Side-chain replacements in a minibinder against a Telluribacter response regulator

The target was a response regulator from Telluribacter, or possibly one domain of it: MSQAFSLLLTTIYYKIVSNLFISVTFADIYPNIKRKSMRNRTCLLIDDDTEEHEIFTIAMIRLNPFLNCVTLSSGTGAVEKLRNDPGFTPDFIFLDLNMPGMDGKQCLAHLKNIERLQKVPVIVFSTSSNEKDVKDTMNLGSTGYVVKPDSISELVGTLSLIINTPKQVQPHFFFPKSRV

The starting design was a 64-residue minibinder: MSQEERREKAQIELLKELKSLRDKMIKGEATEEDEIKFFQLMVVKEKARENDPSMDELVKKYFL

In silico complex, binder last:
Amino acid sequence: MSQAFSLLLTTIYYKIVSNLFISVTFADIYPNIKRKSMRNRTCLLIDDDTEEHEIFTIAMIRLNPFLNCVTLSSGTGAVEKLRNDPGFTPDFIFLDLNMPGMDGKQCLAHLKNIERLQKVPVIVFSTSSNEKDVKDTMNLGSTGYVVKPDSISELVGTLSLIINTPKQVQPHFFFPKSRV
Amino acid sequence: MSQEERREKAQIELLKELKSLRDKMIKGEATEEDEIKFFQLMVVKEKARENDPSMDELVKKYFL
């Protein structure tokens, strides 16, 4: 077990590091991963900061590696994709406020004007705990407001609560930054 | 917390999770889900290392 497993991991690791576009490698070794991923929901993050994409992706993998995690780097790009690709309908949208060009409040307003997304939760995901931002985004139609936690472990917990809550009517929620 | 501190903390948490998953796999205690997490997080680790060579010291400390 341990030697065979170690050799398998080394081979897979080398293939992944050598060629980031070898998607067949995962399917060859874990044939159920594609089927499970297609059954699970899609979470979209809109944030111009690629480090925030990394943090969010780590948290989503830890939470449930079968979730489809998609990241987009701009509000304008996100709105354009969502308007022009009706086959792409995320189950949850997490939206940063501070982006160059189209900021998060502008993006939120545009997203809420897309008919098929009107029942899709849009959760603000921001470093700011500013009460005006919370109120403004609630009035623009956000489902909730999350102040970005300092740790991935806290983020996993918060995301788990959001994603695993029933899709019935939800009051607007607010997750402040942890004090610990 | 500065953005640099937030990034470093996230990298440390990533490496600790990878070590925990690897230890489970060596002991024969890992589930299929654990193995899938390990693969996906290893991809994230390698992309992070390519973009931040200072991560090599963290890899030595928390993963190796």

The site on the target combined a hydrophobic helix face (I55, I58, I61) with an acidic patch (D49, E51, E52) and the stretch from K148 to S153. Further along lay R62, the loop residues P65 and F66, and the aromatic side chains F26 and Y30. The binder met this surface with two helices.

All structures and outcomes here were predicted by computer, and none was tested experimentally. Each variant was compared with the parent, meaning the best design up to that point, and a replacement was carried forward only where stated.

1. The first variant carried K37L. Binder K37, in helix 2, lay against target I61, R62 and P65 and hydrogen-bonded to the R62 backbone. The predicted effect on binding was strongly negative. Leucine still touched I61 and R62 but lost P65 and the hydrogen bond. Elsewhere, binder R7 gained a salt bridge to target E54, while binder E33 left P65. The position probably needed both the reach and the polar tip of lysine.

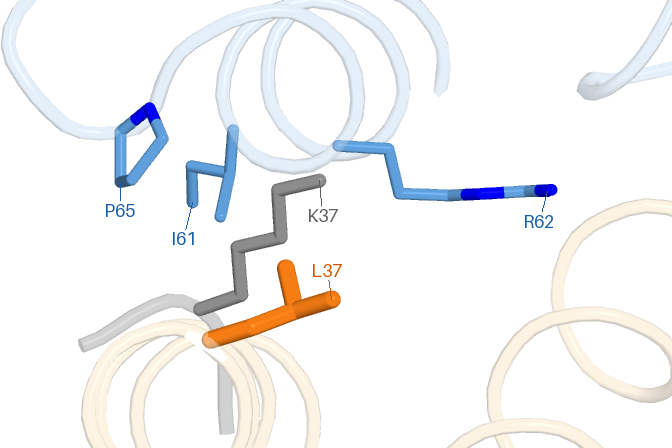
K37L beside target I61, R62 and P65, with the old side chain gray, the new one orange and target residues blue. In every panel, a dashed line is a polar contact in that particular model; the discussion ignores those that don't recur across predictions.

2. R6Q replaced a helix 1 arginine that formed a salt bridge with target E52, rested on I55 and hydrogen-bonded to the P149 backbone. The predicted outcome was a large loss of affinity. The binder could no longer be placed reliably on the target. Glutamine can donate hydrogen bonds, but it is shorter and uncharged, so it was probably unable to link E52 with the P149 loop.

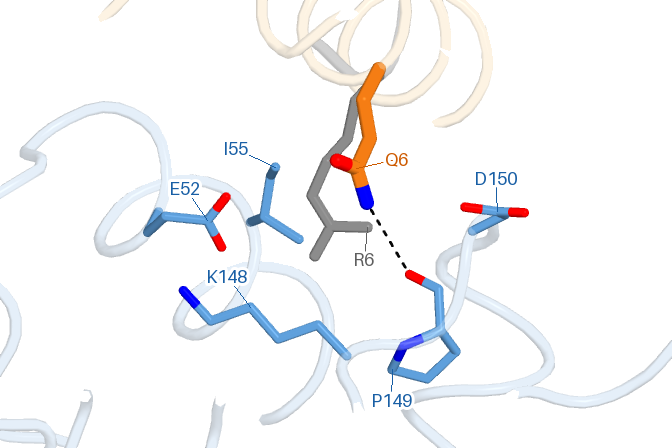
R6Q with target E52, I55 and K148 to D150.

3. R6F put an aromatic ring at the same position, where arginine had touched target E52, I55 and P149. The binder's modelled grip was greatly loosened, and no dependable arrangement of the complex emerged. A ring might suit I55, but it offers nothing to pair with a carboxylate or a backbone carbonyl.

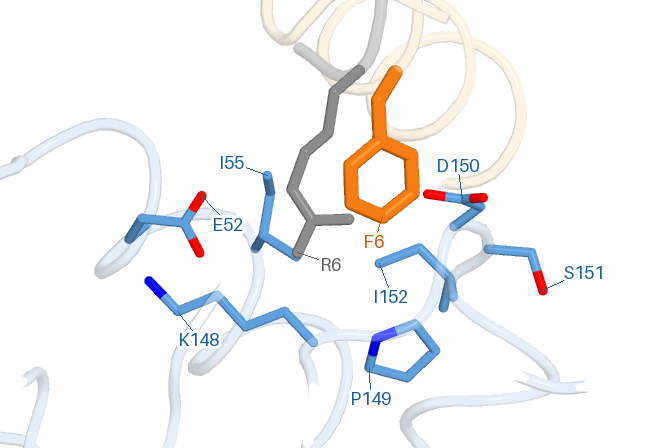
R6F with target E52, I55 and K148 to I152.

4. I36T changed a helix 2 isoleucine nestled among target Y30, I33, P65 and F66. The computed effect on binding was strongly negative. Threonine reached only P65 and F66, and the nearby binder F39 lost target F26 and Y30. The smaller, more polar side chain likely left this hydrophobic hollow underfilled.

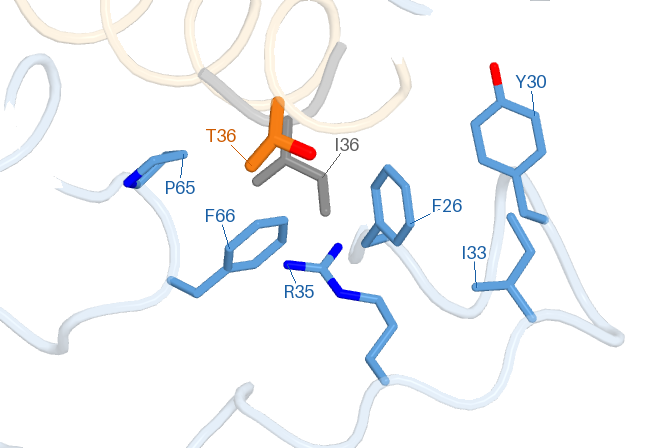
I36T among target F26, Y30, I33, R35, P65 and F66.

5. A10L enlarged a helix 1 alanine that sat against target I55 and I152. A large loss of affinity was predicted, and the binder's position became uncertain. Leucine matched these neighbours in chemistry, so the likely problem was size: where a helix lies close to the target, there may be room for little more than a methyl group.

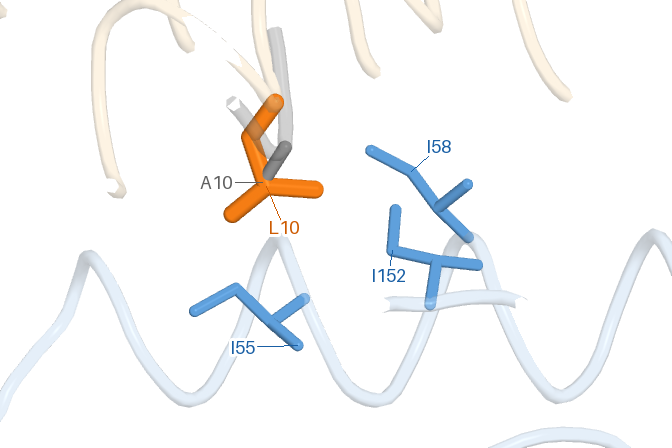
A10L with target I55, I58 and I152.

6. E32R reversed the charge of a helix 2 glutamate that only grazed target Y30 and K36. The binder's predicted hold became much weaker. Arginine found no lasting partner, the binder moved on the target, and its F39 lost target L9 and I12. Repulsion from target K36 may have contributed, although such light original contacts left the cause uncertain.

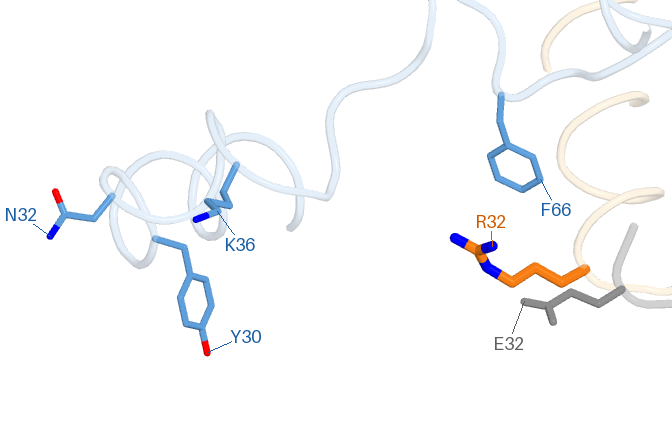
E32R near target Y30, N32, K36 and F66.

7. R6V placed a short, branched side chain where arginine had linked target E52, I55 and P149. The predicted effect on binding was strongly negative, with no trustworthy placement of the binder. Valine lacks both the length and the polar end needed for those interactions, and it is also less favorable in a helix.

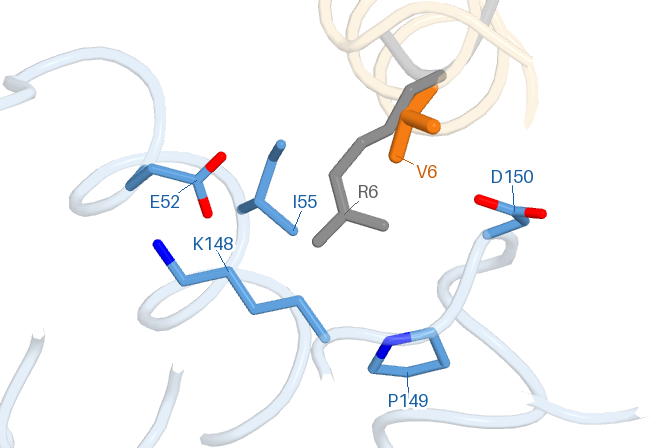
R6V with target E52, I55 and K148 to D150.

8. R6K exchanged the same arginine, the partner of target E52, I55 and P149, for the other strongly basic residue. The predicted outcome was a clear loss of affinity, though a smaller one than with the other replacements here. Lysine kept the E52 salt bridge and the I55 contact but missed the P149 backbone. This suggested that a long, positive side chain did part of the job, while arginine's broad guanidinium group could also reach the loop.

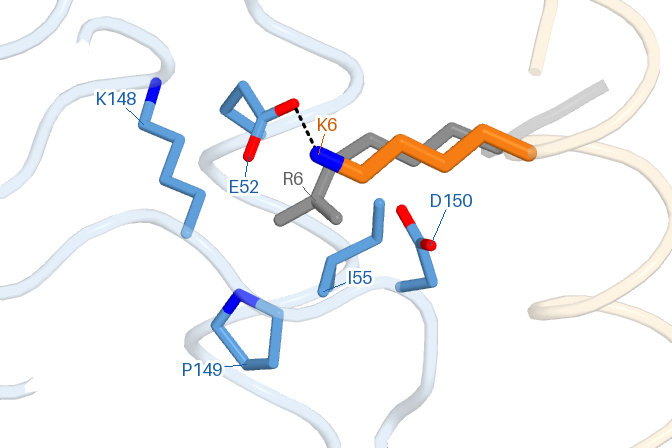
R6K with target E52, I55 and K148 to D150.

9. M1N altered the binder's first residue, which lay outside the helices and touched target D150. The modelled grip stayed about as it was, and the parent was retained. Asparagine made no persistent contact, so the methionine's touch on D150 had probably counted for little.

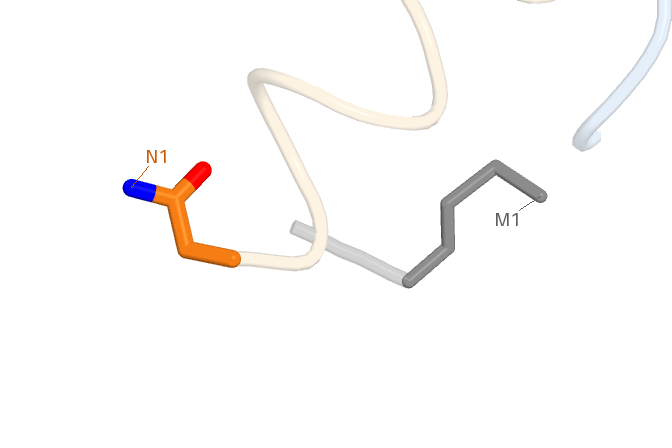
M1N, with the old binder overlaid on the new pose and no target residue near enough to draw.

10. Q40Y replaced a helix 2 glutamine that lay against target I61 and P65 and hydrogen-bonded to the P65 backbone. The computed effect on binding was strongly negative. Tyrosine kept I61 and reached F26, but lost P65 along with the hydrogen bond. Binder E35, I36 and F39 all parted from target Y30, suggesting that the bulky ring disturbed the fit of its neighbours too.

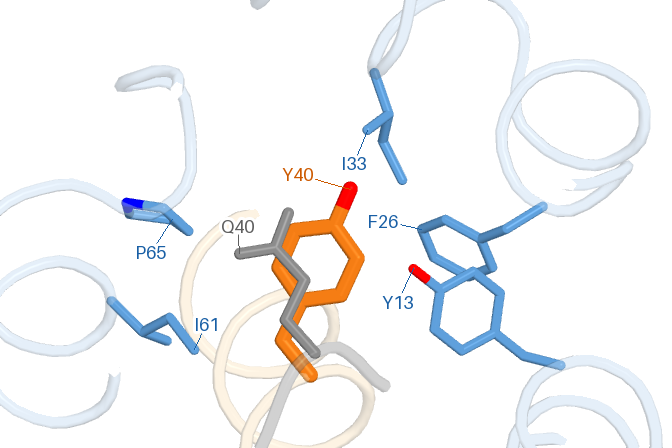
Q40Y with target Y13, F26, I33, I61 and P65.

11. A10K introduced a long, charged side chain in place of the alanine against target I55 and I152. The prediction was a large loss of affinity, and the complex could not be modelled with confidence. As with leucine, crowding was the likely cause, perhaps compounded by the cost of burying a charge between isoleucines.

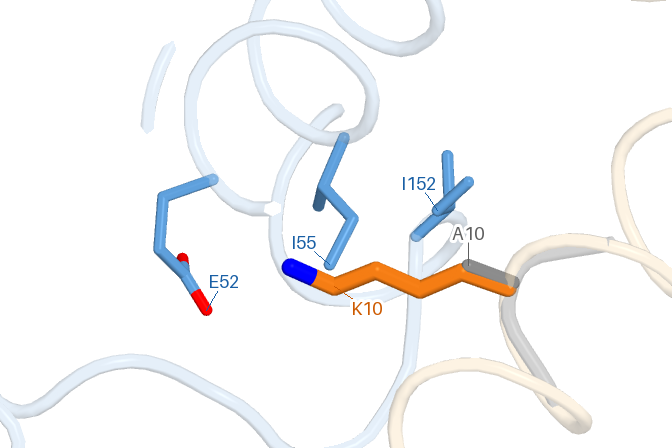
A10K, with the variant overlaid on the parent's pose, near target E52, I55 and I152.

12. E4K reversed the charge of a helix 1 residue that had no consistent contact with the target. The binder's predicted grip was tightened, and this variant became the parent. Lysine had no consistent contact either, so direct interactions did not explain the gain. One possibility was that a more positive start to helix 1 better suited the target's acidic patch at D49, E51 and E52.

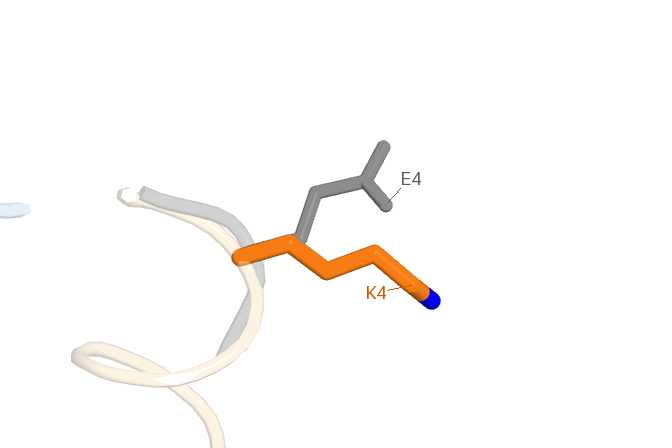
E4K, with no target residue close enough to be shown.

13. E32A trimmed the glutamate that, in the new parent, rested against target Y30. The predicted effect on binding was neutral, and the replacement was not kept. Alanine lost that contact and the binder settled somewhat differently. The glutamate therefore seemed dispensable, which suggested that the earlier E32R penalty came from adding arginine.

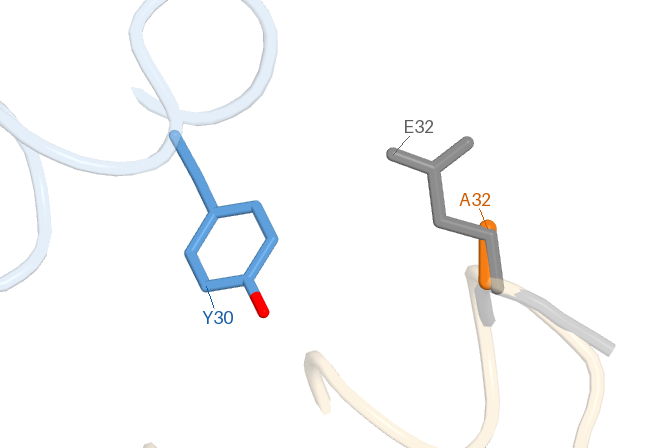
E32A beside target Y30.

14. V43Y enlarged a helix 2 valine that had no regular partner on the target. A clear loss of affinity was predicted. Tyrosine only brushed target Y13, which binder F39 now also touched. These added contacts did not account for the loss, though the ring may have been awkward to accommodate at the edge of the interface.

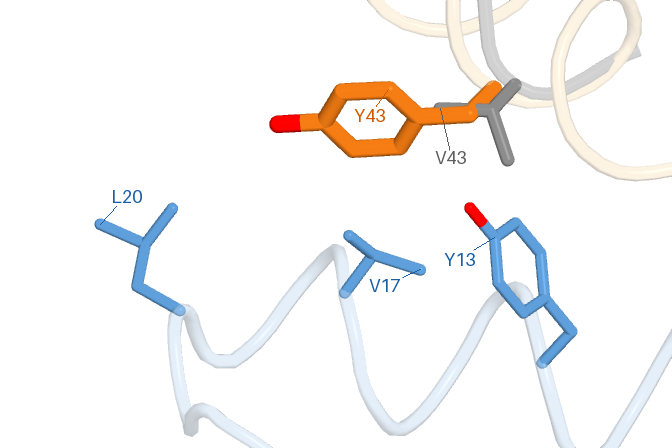
V43Y near target Y13, V17 and L20.

15. K47M removed the charge from a helix 2 lysine that made no sustained contact with the target. The modelled hold was essentially unchanged, and the parent stayed. Methionine did not engage the target either, so the added hydrophobicity apparently had nothing to work against.

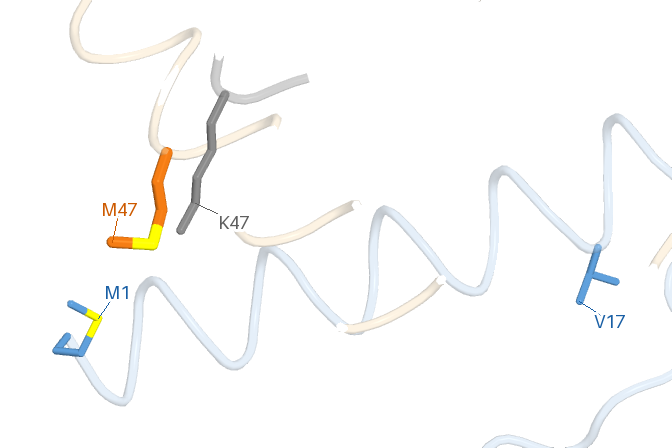
K47M with target M1 and V17.

16. A10Q put a polar, uncharged side chain in place of the alanine facing target I55 and I152. The predicted effect on binding was strongly negative. Glutamine kept both contacts and added a hydrogen bond to the D150 backbone. Binder R6 gained a salt bridge to target D150 but lost I55, and binder K9 lost target S151. The new interactions apparently could not make up for disturbing the close fit of helix 1.

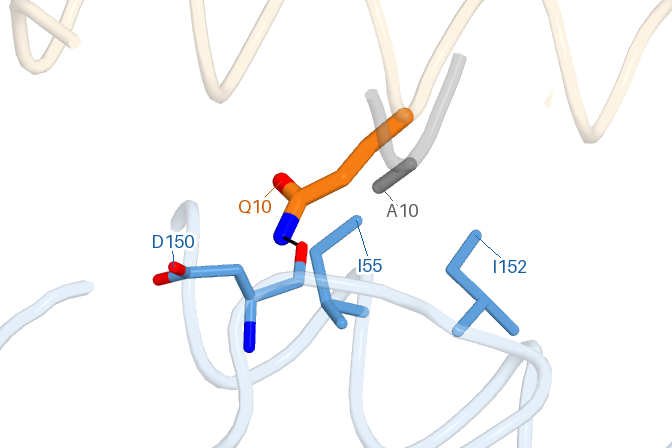
A10Q with target I55, D150 and I152.

17. E17T shortened a helix 1 glutamate that lay against target R62. The predicted outcome was a gain of affinity, and the replacement was kept. Threonine also lay against R62, so the contacts offered no clear explanation. Despite the opposite charges, the glutamate had formed no salt bridge there, whereas binder E13 had. A compact, neutral residue may have fitted better beside that existing pair.

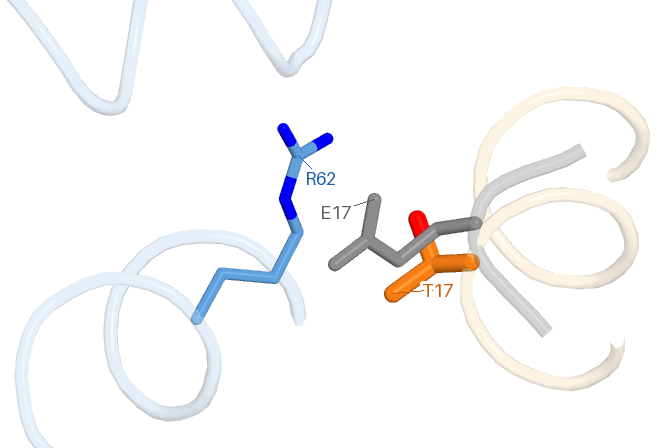
E17T beside target R62.

The best design overall carried E4K/E17T. It was predicted to bind far better than the starting design, with a confidently modelled interface: MSQKERREKAQIELLKTLKSLRDKMIKGEATEEDEIKFFQLMVVKEKARENDPSMDELVKKYFL

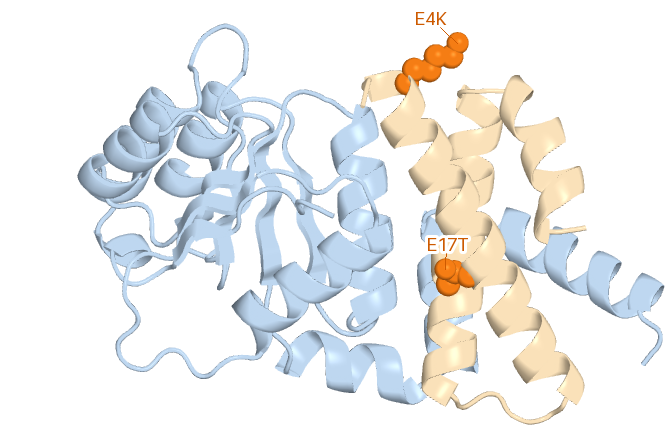
The final complex, with the target pale blue, the binder pale orange and the side chains changed from the start shown as orange spheres.

On binder helix 1, the predictions favored arginine at position 6, linking target E52, I55 and the P149 backbone, and alanine at position 10, close against I55 and I152. On helix 2, they favored isoleucine at 36 in the hollow formed by target Y30, I33, P65 and F66. They also favored lysine at 37 and glutamine at 40, whose polar tips reached the target backbone at R62 and P65.

Other binder residues supported the modelled interface but were never varied. E13 paired with target R62 and hydrogen-bonded to I152 and S153, while R7 paired with E51. L14, L41 and V44 covered target I58, and F39 met F26 and Y30.

The predicted gains came from the margins, with lysine at binder position 4 and threonine at 17, while M1N, E32A and K47M made little difference. The predictions argued against enlarging position 10, giving up the hydrogen bonds to the target backbone, making position 36 smaller and polar, or placing arginine at 32 or tyrosine at 40 or 43.